# Changing a nanobody's interface with a DUF4375 domain-containing protein

The starting design was a 126-residue nanobody (VHH) set against a DUF4375 domain-containing protein from a Rhodobiaceae bacterium. All structures and all verdicts of better or worse here were computed, not measured.

Target sequence: MNKNMPACEQDPEKFKYLIQVIKDLLVTQIILTKKSGGQLLNEGEFINTLPKKKFIYGYLTGFITCFLQITIFNDTVSINKALLSFFHGFYGKKQAITIISNTQKYYKEGKLYKEGFETGYNESKELQEGPEDTLITGLAKYLESIEKK

Starting design: EVQLVESGGGLVQAGDSLRLSCTASGRTSSIYLTAWFRQAPGKEREFVSVINWINDKTDYADSVRGRFSISADSAKNTVYLQMNSLKPEDTAVYYCAVDTNYRKTPSPDESDYDHWGQGTQVTVSS

The predicted pose of the binder on its target:
């Protein structure tokens, strides 16, 4: 067996399953912040309505990374494949590549990116390792804060 | 909505092996835990085994530890219970059960599972 093969290639069906689990967790927060009607997100589908905000880039990166780090998909290739999939779904291919390519720069230079990353990472960790009643609300709260006037 | 279908039950002799399957359908992304319970005639339903789909951690009732093995197949959305060295006291209806609200800690308490299959009969003759 090729021990250098990424985990996402070794067990692609479990990888697909975990991507769906992460997607539902994230989409639930997005739906909670949207009004009914013309802004309502379709449950179970990716959406291209997330704002281009460094906090959100950080949150998604931190949440997804931590979630996969506790599984067999903790190798860099598997995590980057997941990140590309989510950013592609929320922002489109070109923007996804740009965001992922600039992750280290955003973290170093951006207070909001770092806050997002730490929030997403810690919420994912608490969801997996914390109390059974853990809530993940950091994305929803941020989205609500930028939609108020 | 989640639907669970058990299969693989039957009549076997003591010492034989049997493999049960529990296939989930519907909205399954909130399911971390799938458990097996069993109910013998005239007895209360009791915990058998549980698996966490995310991290593959398992637990077993003492009465089956070392003889039964639980595993998951993500491609088929199915959890298996491999039952070896079967005894007449293993005779029961076996149920699979899940929690659909992201419970991550294995639990032997049937009240912690909110969806149940219809059950499959296992009969072990001496």
């Amino acid at each position: 067996m090729n021990k250098n093969m990424p985990a996402c290639e070794q067990d692609p069906e479990k990888f697909k399953y975990l991507i769906q689990v992460i997607k539902d967790l994230l989409v639930t927060q997005i739906i909670l912040t949207k009004k009914s009607g013309g802004q309502l997100l379709n449950e179970g589908e990716f959406i291209n309505t997330l704002p281009k905000k460094k906090f959100i880039y950080g949150y998604l990166t931190g949440f997804i990374t931590c979630f996969l780090q506790i599984t067999i998909f903790n190798d860099t290739v598997s995590i980057n494949k997941a990140l590309l999939s989510f950013f592609h779904g929320f922002y489109g291919k070109k923007q996804a590549i740009t965001i992922i390519s600039n992750t280290q720069k955003y973290y170093k230079e951006g207070k909001l990116y770092k806050e997002g990353f730490e929030t997403g990472y810690n919420e994912s960790k608490e969801l997996q390792e914390g109390p059974e009643d853990t809530l993940i609300t950091g994305l929803a709260k941020y989205l609500e804060s930028i939609e108020k006037k | 909505e989640v639907q669970l279908v058990e299969s693989g039950g039957g009549l076997v002799q003591a010492g034989d092996s049997l493999r049960l399957s529990c296939t989930a359908s519907g909205r399954t992304s909130s399911i971390y835990l799938t458990a097996w319970f069993r109910q013998a005639p005239g007895k209360e339903r009791e915990f058998v085994s549980v698996i966490n789909w995310i991290n593959d951690k398992t637990d077993y009732a003492d009465s089956v530890r070392g003889r039964f093995s639980i595993s998951a197949d993500s491609a088929k959305n199915t959890v298996y219970l491999q039952m070896n060295s079967l005894k007449p006291e293993d005779t029961a209806v076996y149920y699979c059960a899940v929690d659909t609200n992201y419970r991550k800690t294995p639990s032997p308490d049937e009240s912690d599972y909110d969806h149940w299959g219809q059950g499959t009969q296992v009969t072990v003759s001496s």

Numbering is sequential along each chain, not an antibody scheme. In the model, the binder's CDR1 and CDR2 lay against the target helix bearing Lys14, Tyr17, Leu18, Val21 and Asp24, with framework residues Ser74 and Ala75 near one end. CDR3 reached target Leu25 and the stretch from Leu127 to Glu132, where another helix gives way to a loop. Each mutant was built on the best design so far, the current lead.

## Arg27Lys, Ile54Pro and Arg103Gln

Binder Ile54 in CDR2 rested against target Leu18, Val21 and Phe67, and Arg103 in CDR3 against target Glu132. Arg27 in CDR1 had no steady partner. When these changes went into the binder, predicted affinity fell. No reliable pose emerged. Proline may have distorted CDR2 or covered the hydrophobic patch poorly, but its effect was not isolated.

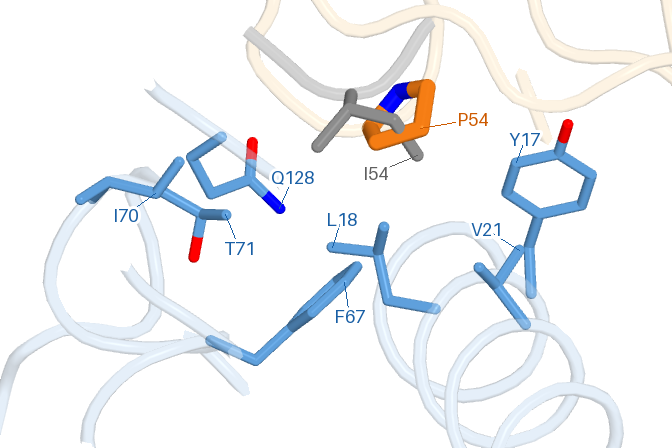
Ile54Pro near target Leu18, Val21 and Phe67, with the old side chain gray, the new one orange and target residues blue. Only one of the repeated predictions is pictured each time, with dashes for its possible hydrogen bonds; only those that persist from model to model count as bonds in the text.

## Arg27Gln and Trp53Val

Binder Trp53 in CDR2 lay against target Tyr17 and hydrogen-bonded through its backbone to Lys14, while binder Arg27 made no lasting contact. Predicted affinity after these changes stood below that of the current lead. The mutant could not be placed with confidence; valine was perhaps too small to replace an aromatic ring beside Tyr17.

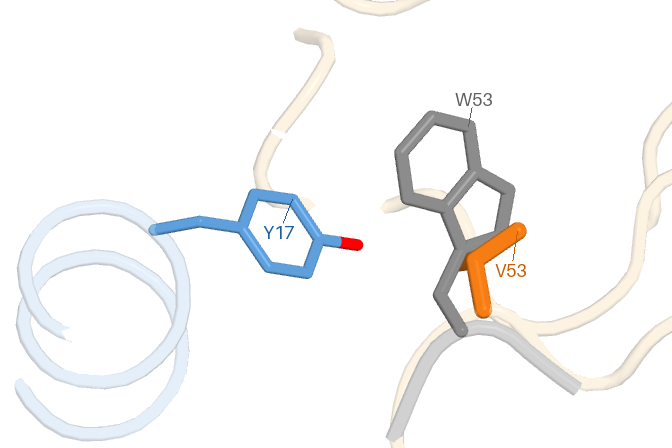
Trp53Val beside target Tyr17, overlaid on the earlier design's pose.

## Asp56Ser and Lys104Glu

Binder Asp56 in CDR2 formed a salt bridge with target Lys14. Lys104 in CDR3 lay along target Leu127 to Glu129, hydrogen-bonded to the backbone of Leu127, Gly130 and Pro131, and used its own backbone to bond to Glu132. Given these changes, modelled binding dropped. The pose was uncertain, but a glutamate would plausibly be unwelcome among backbone carbonyls and acidic neighbours.

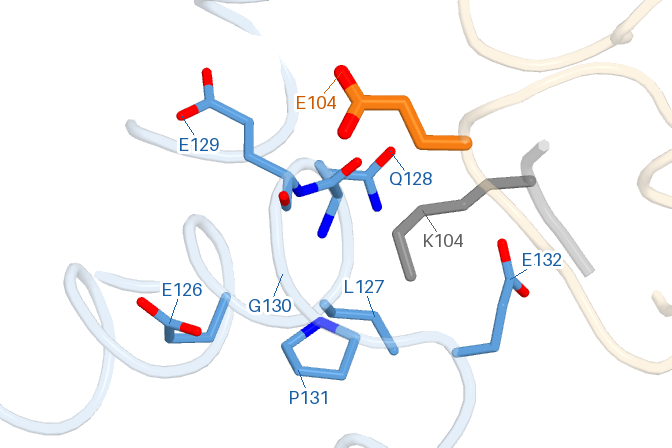
Lys104Glu against target Glu126 to Glu132, overlaid on the earlier design's pose.

## Ser30Leu and Lys104His

Binder Ser30 in CDR1 had no steady contact, whereas Lys104 engaged the target from Leu127 to Glu132. This mutant's predicted grip was far tighter than before, and it became the current lead.

Leu30 now touched target Tyr17, Gln20, Val21 and Asp24. His104 hydrogen-bonded to the backbone of target Leu127, Gln128 and Gly130, sat against Gln128, Glu129 and Glu132, and kept the backbone bond to Glu132. The pose shifted, binder Tyr102 reached target Leu127, and binder Ser29 lost its hydrogen bond to target Asp24. Both fuller coverage of the helix and a compact hydrogen-bonding ring at 104 may have helped.

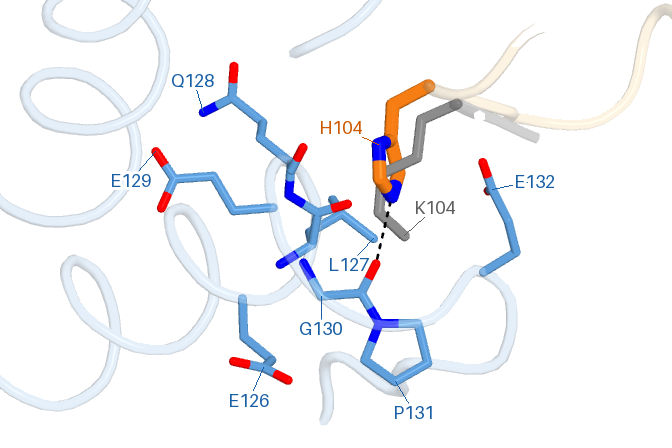
Lys104His against target Glu126 to Glu132.

## Tyr32Gly and Arg103Ser

In the current lead, Tyr32 in CDR1 rested on target Val21, and binder Arg103 only grazed target Glu132. With both replaced, what we saw was much looser predicted binding. There was no dependable pose. Glycine removes the ring and frees the backbone, which could have cost both packing and loop shape.

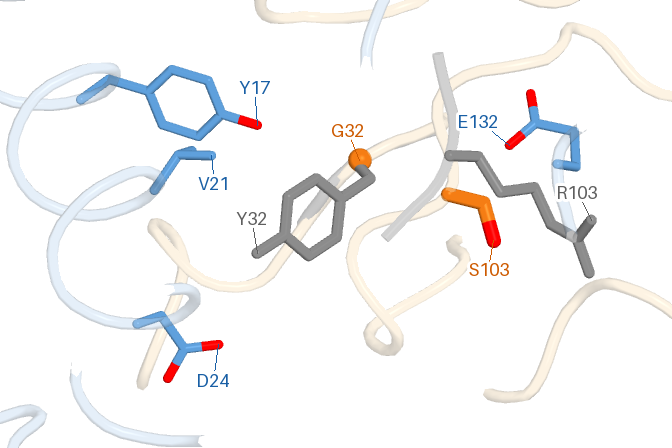
Tyr32Gly and Arg103Ser near target Tyr17, Val21, Asp24 and Glu132, overlaid on the earlier design's pose.

## Leu30Pro, Asn52Glu and Asn101Lys

Binder Leu30 touched target Tyr17, Gln20, Val21 and Asp24; Asn52 in CDR2 and Asn101 in CDR3 had no stable partners. When these changes were put in, predicted affinity rose, and all three were carried forward.

Pro30 stayed against target Gln20, Val21 and Asp24, and binder Tyr102 gained contact with target Phe67. Glu52 and Lys101 made no steady contact either. Proline may have stiffened CDR1 while keeping a nonpolar face on the helix, though the contacts do not settle which change mattered.

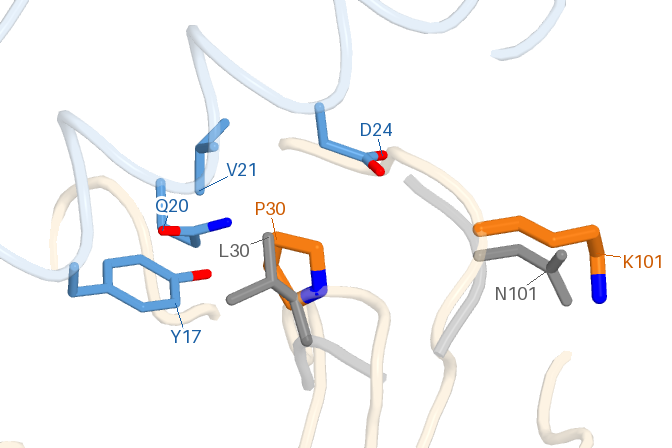
Leu30Pro and Asn101Lys, with target Tyr17, Gln20, Val21 and Asp24.

## Ile31Met and Tyr102Ile

The backbone of Ile31 in CDR1 hydrogen-bonded to target Tyr17, and Tyr102 in CDR3 sat among target Leu25, Phe67 and Leu127. Computed affinity afterwards stood far below that of the current lead. No clear pose was found. Isoleucine may have lacked the reach to span those hydrophobic residues, and methionine may have unsettled CDR1.

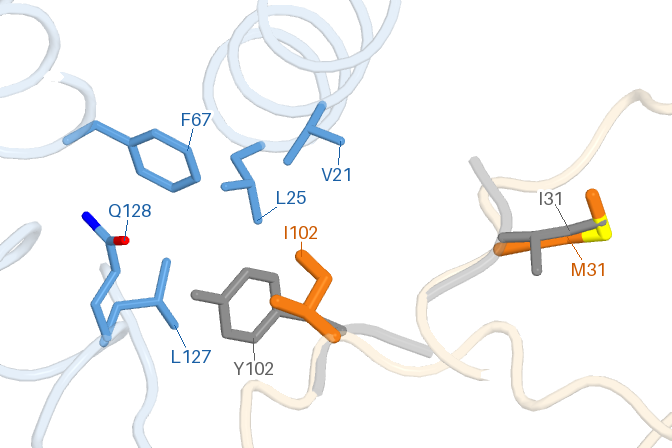
Tyr102Ile and Ile31Met near target Val21, Leu25, Phe67 and Leu127, overlaid on the earlier design's pose.

## His104Arg and Thr105Pro

Binder His104 hydrogen-bonded to target Gln128, Gly130 and Glu132, and its CDR3 neighbour Thr105 held Glu132 through both backbone and side chain. Predicted binding with this pair dropped sharply. The model gave no trustworthy pose, but proline has neither an amide hydrogen nor a hydroxyl, so it probably could not hold Glu132 as threonine had.

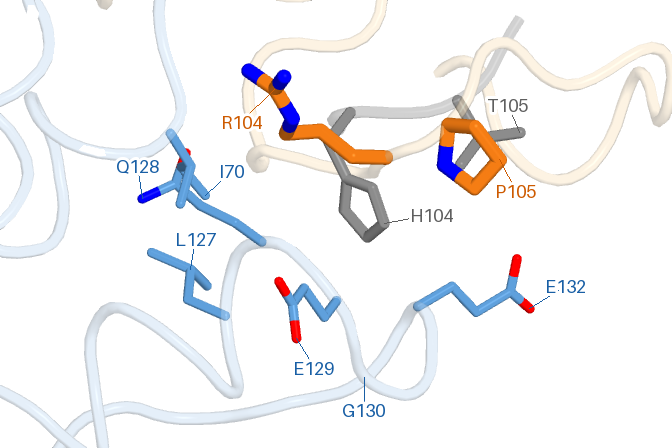
His104Arg and Thr105Pro near target Ile70, Leu127 to Gly130, and Glu132.

## His104Arg and Thr105Gly

Here arginine again replaced the histidine beside target Gln128 to Glu132, and glycine replaced the threonine bonded to Glu132. The mutant's modelled grip was far looser than before, and its placement was unclear. Proline was therefore not needed for a loss: arginine may fit badly despite the acidic surroundings, the threonine hydroxyl may matter, or both.

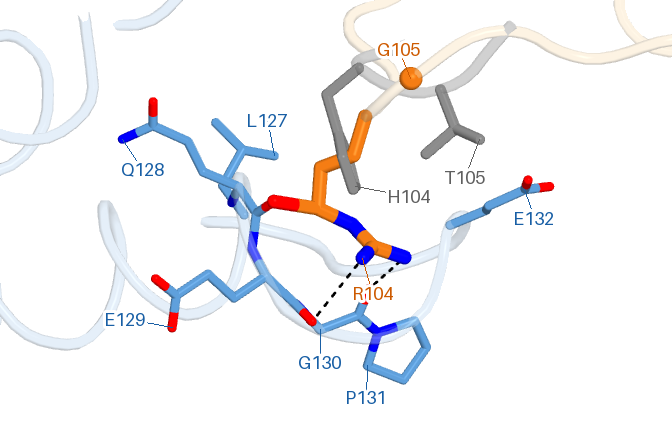
His104Arg and Thr105Gly beside target Leu127 to Glu132.

## Asp56Asn and Asp99Thr

Binder Asp56 made the salt bridge to target Lys14, and Asp99 in CDR3 had no regular contact. Introducing these changes gave tighter predicted binding, and this mutant became the current lead.

Asn56 hydrogen-bonded to target Lys14, so a charge was not required to keep that partner. Thr99 had no steady contact, but binder Tyr102 gained a hydrogen bond to the target's Leu127 backbone, and binder Arg103 a salt bridge with target Glu132. Removing two negative charges may have helped CDR3 settle against this acidic stretch.

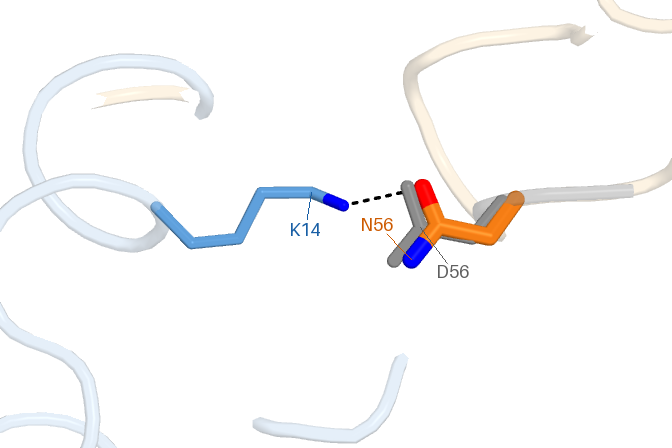
Asp56Asn beside target Lys14.

## Ile31Leu and Tyr32Phe

Binder Ile31 made a backbone hydrogen bond to target Tyr17, and binder Tyr32 leaned on target Val21. When these changes went in, predicted affinity fell steeply.

Phe32 still touched Val21, but Leu31 had no steady contact. Binder Pro30 lost target Asp24 and binder Ser74 lost target Glu13, although His104 gained a bond to the target's Leu127 backbone. Isoleucine's branching may help position CDR1, though the missing tyrosine hydroxyl could also have contributed.

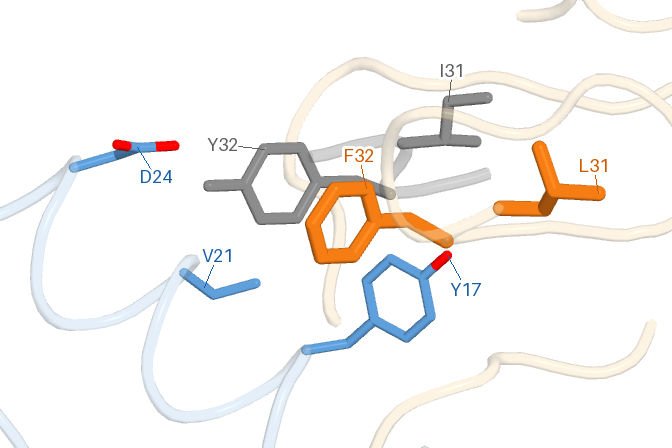
Tyr32Phe and Ile31Leu near target Tyr17, Val21 and Asp24.

## Pro30Thr and Thr105Arg

In the current lead, Pro30 covered target Tyr17, Gln20, Val21 and Asp24, and Thr105 hydrogen-bonded to target Glu132. Expected affinity after these changes stood far below the lead's. No convincing pose resulted. A short hydroxyl side chain may suit Glu132 better than a long cation, and threonine at 30 may have weakened the nonpolar contact.

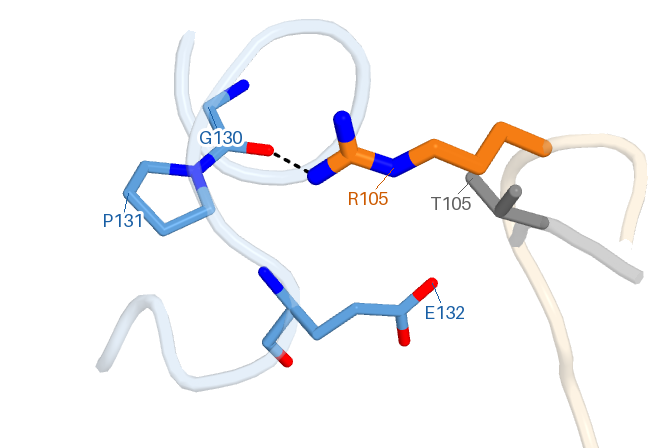
Thr105Arg beside target Gly130, Pro131 and Glu132.

## Asn56Thr and Tyr102Leu

Binder Asn56 hydrogen-bonded to target Lys14. Binder Tyr102 touched target Leu25 and Leu127 and bonded to the latter's backbone. Given these changes, computed binding dropped a long way.

Thr56 kept its bond, and Leu102 touched both leucines but made no hydrogen bond. Binder Ile54 lost target Leu18, binder Asn55 its bond to the target's Ile70 backbone, and binder His104 its contact with target Glu129. This suggests that hydrophobicity alone is not enough at 102, although Thr56 could also have disturbed CDR2.

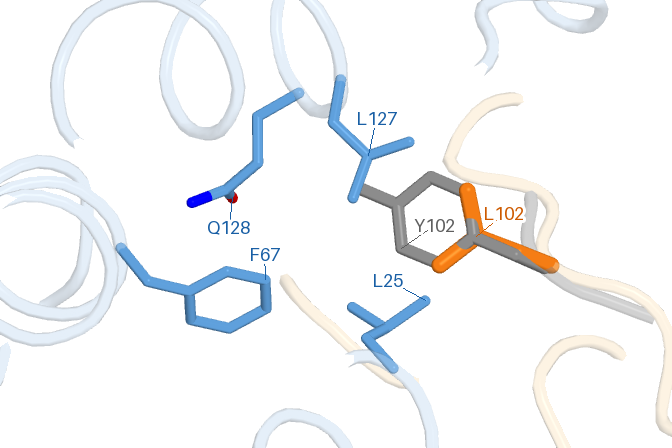
Tyr102Leu among target Leu25, Phe67, Leu127 and Gln128.

## Tyr32Phe and Trp53Tyr

Binder Tyr32 touched target Val21, while binder Trp53 lay on target Tyr17 with a backbone bond to Lys14. The mutant's predicted grip was looser than before. Both new residues kept those contacts, and only binder Ala75 parted from target Glu13, so the contacts explain little of the loss.

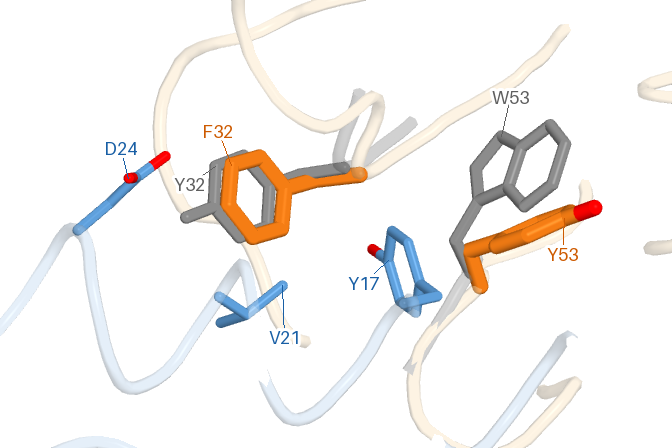
Trp53Tyr and Tyr32Phe near target Tyr17, Val21 and Asp24.

## Ile54Phe and Tyr102Lys

Binder Ile54 sat against target Leu18 and Phe67, and binder Tyr102 against target Leu25 and Leu127, with a hydrogen bond to the latter. With these changes, we saw much looser modelled binding. The pose was unresolved. Phenylalanine may have crowded its site, while lysine would bring a charge to a largely hydrophobic surface.

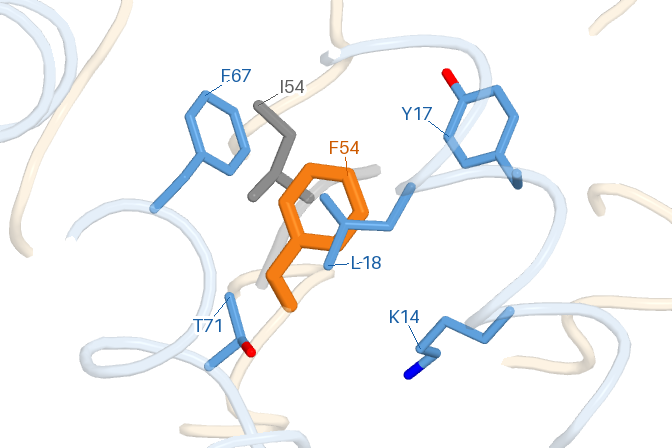
Ile54Phe among target Lys14, Tyr17, Leu18, Phe67 and Thr71.

## Tyr32Ser and Thr105Tyr

Binder Tyr32 covered target Val21, and binder Thr105 bonded to target Glu132. When this pair went into the binder, predicted affinity fell heavily. No reliable pose was obtained. Serine was plausibly too small to cover Val21, and tyrosine too long to put its hydroxyl where threonine's had been.

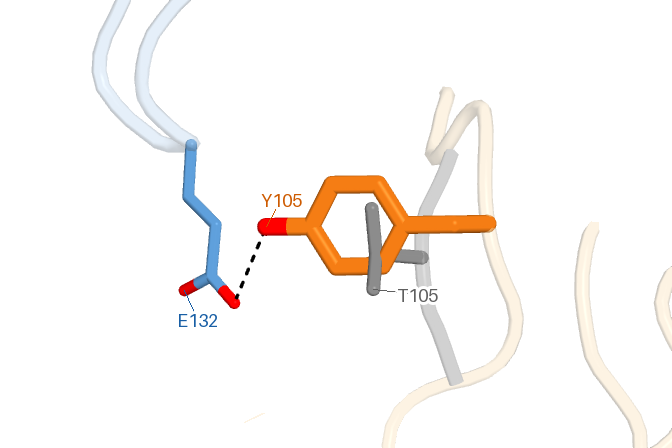
Thr105Tyr beside target Glu132.

## The final design and what the target wants

The best design came from the Asp56Asn and Asp99Thr mutant and also carried Ser30Pro, Asn52Glu, Asn101Lys and Lys104His relative to the start. It was predicted to bind far better than the starting design, with a confidently modelled interface.

Final design: EVQLVESGGGLVQAGDSLRLSCTASGRTSPIYLTAWFRQAPGKEREFVSVIEWINNKTDYADSVRGRFSISADSAKNTVYLQMNSLKPEDTAVYYCAVTTKYRHTPSPDESDYDHWGQGTQVTVSS

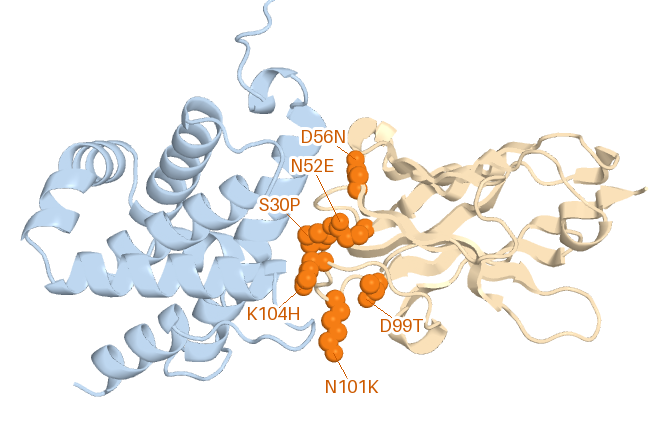
The final complex, with the target pale blue, the binder pale orange and side chains that differ from the start as orange spheres.

Because changes always came in groups, the preferences at single positions are inferences. Along the target helix from Lys14 to Asp24, the predictions favored nonpolar proline or leucine at binder position 30, isoleucine at 31, tyrosine at 32 and tryptophan at 53. They also favored binder Ile54 against target Leu18 and Phe67, and a partner for target Lys14 at position 56, where neutral asparagine sufficed.

In CDR3, they favored Tyr102 for its ring and hydrogen bond, His104 against the target backbone at Gln128 and Gly130, and Arg103 and Thr105 holding target Glu132. They went against mutants carrying aliphatic or charged residues at 102, glutamate or arginine at 104, small residues at 32, or any replacement tried at 54 or 105. Even conservative swaps at 31, 32 and 53 came with weaker predicted binding.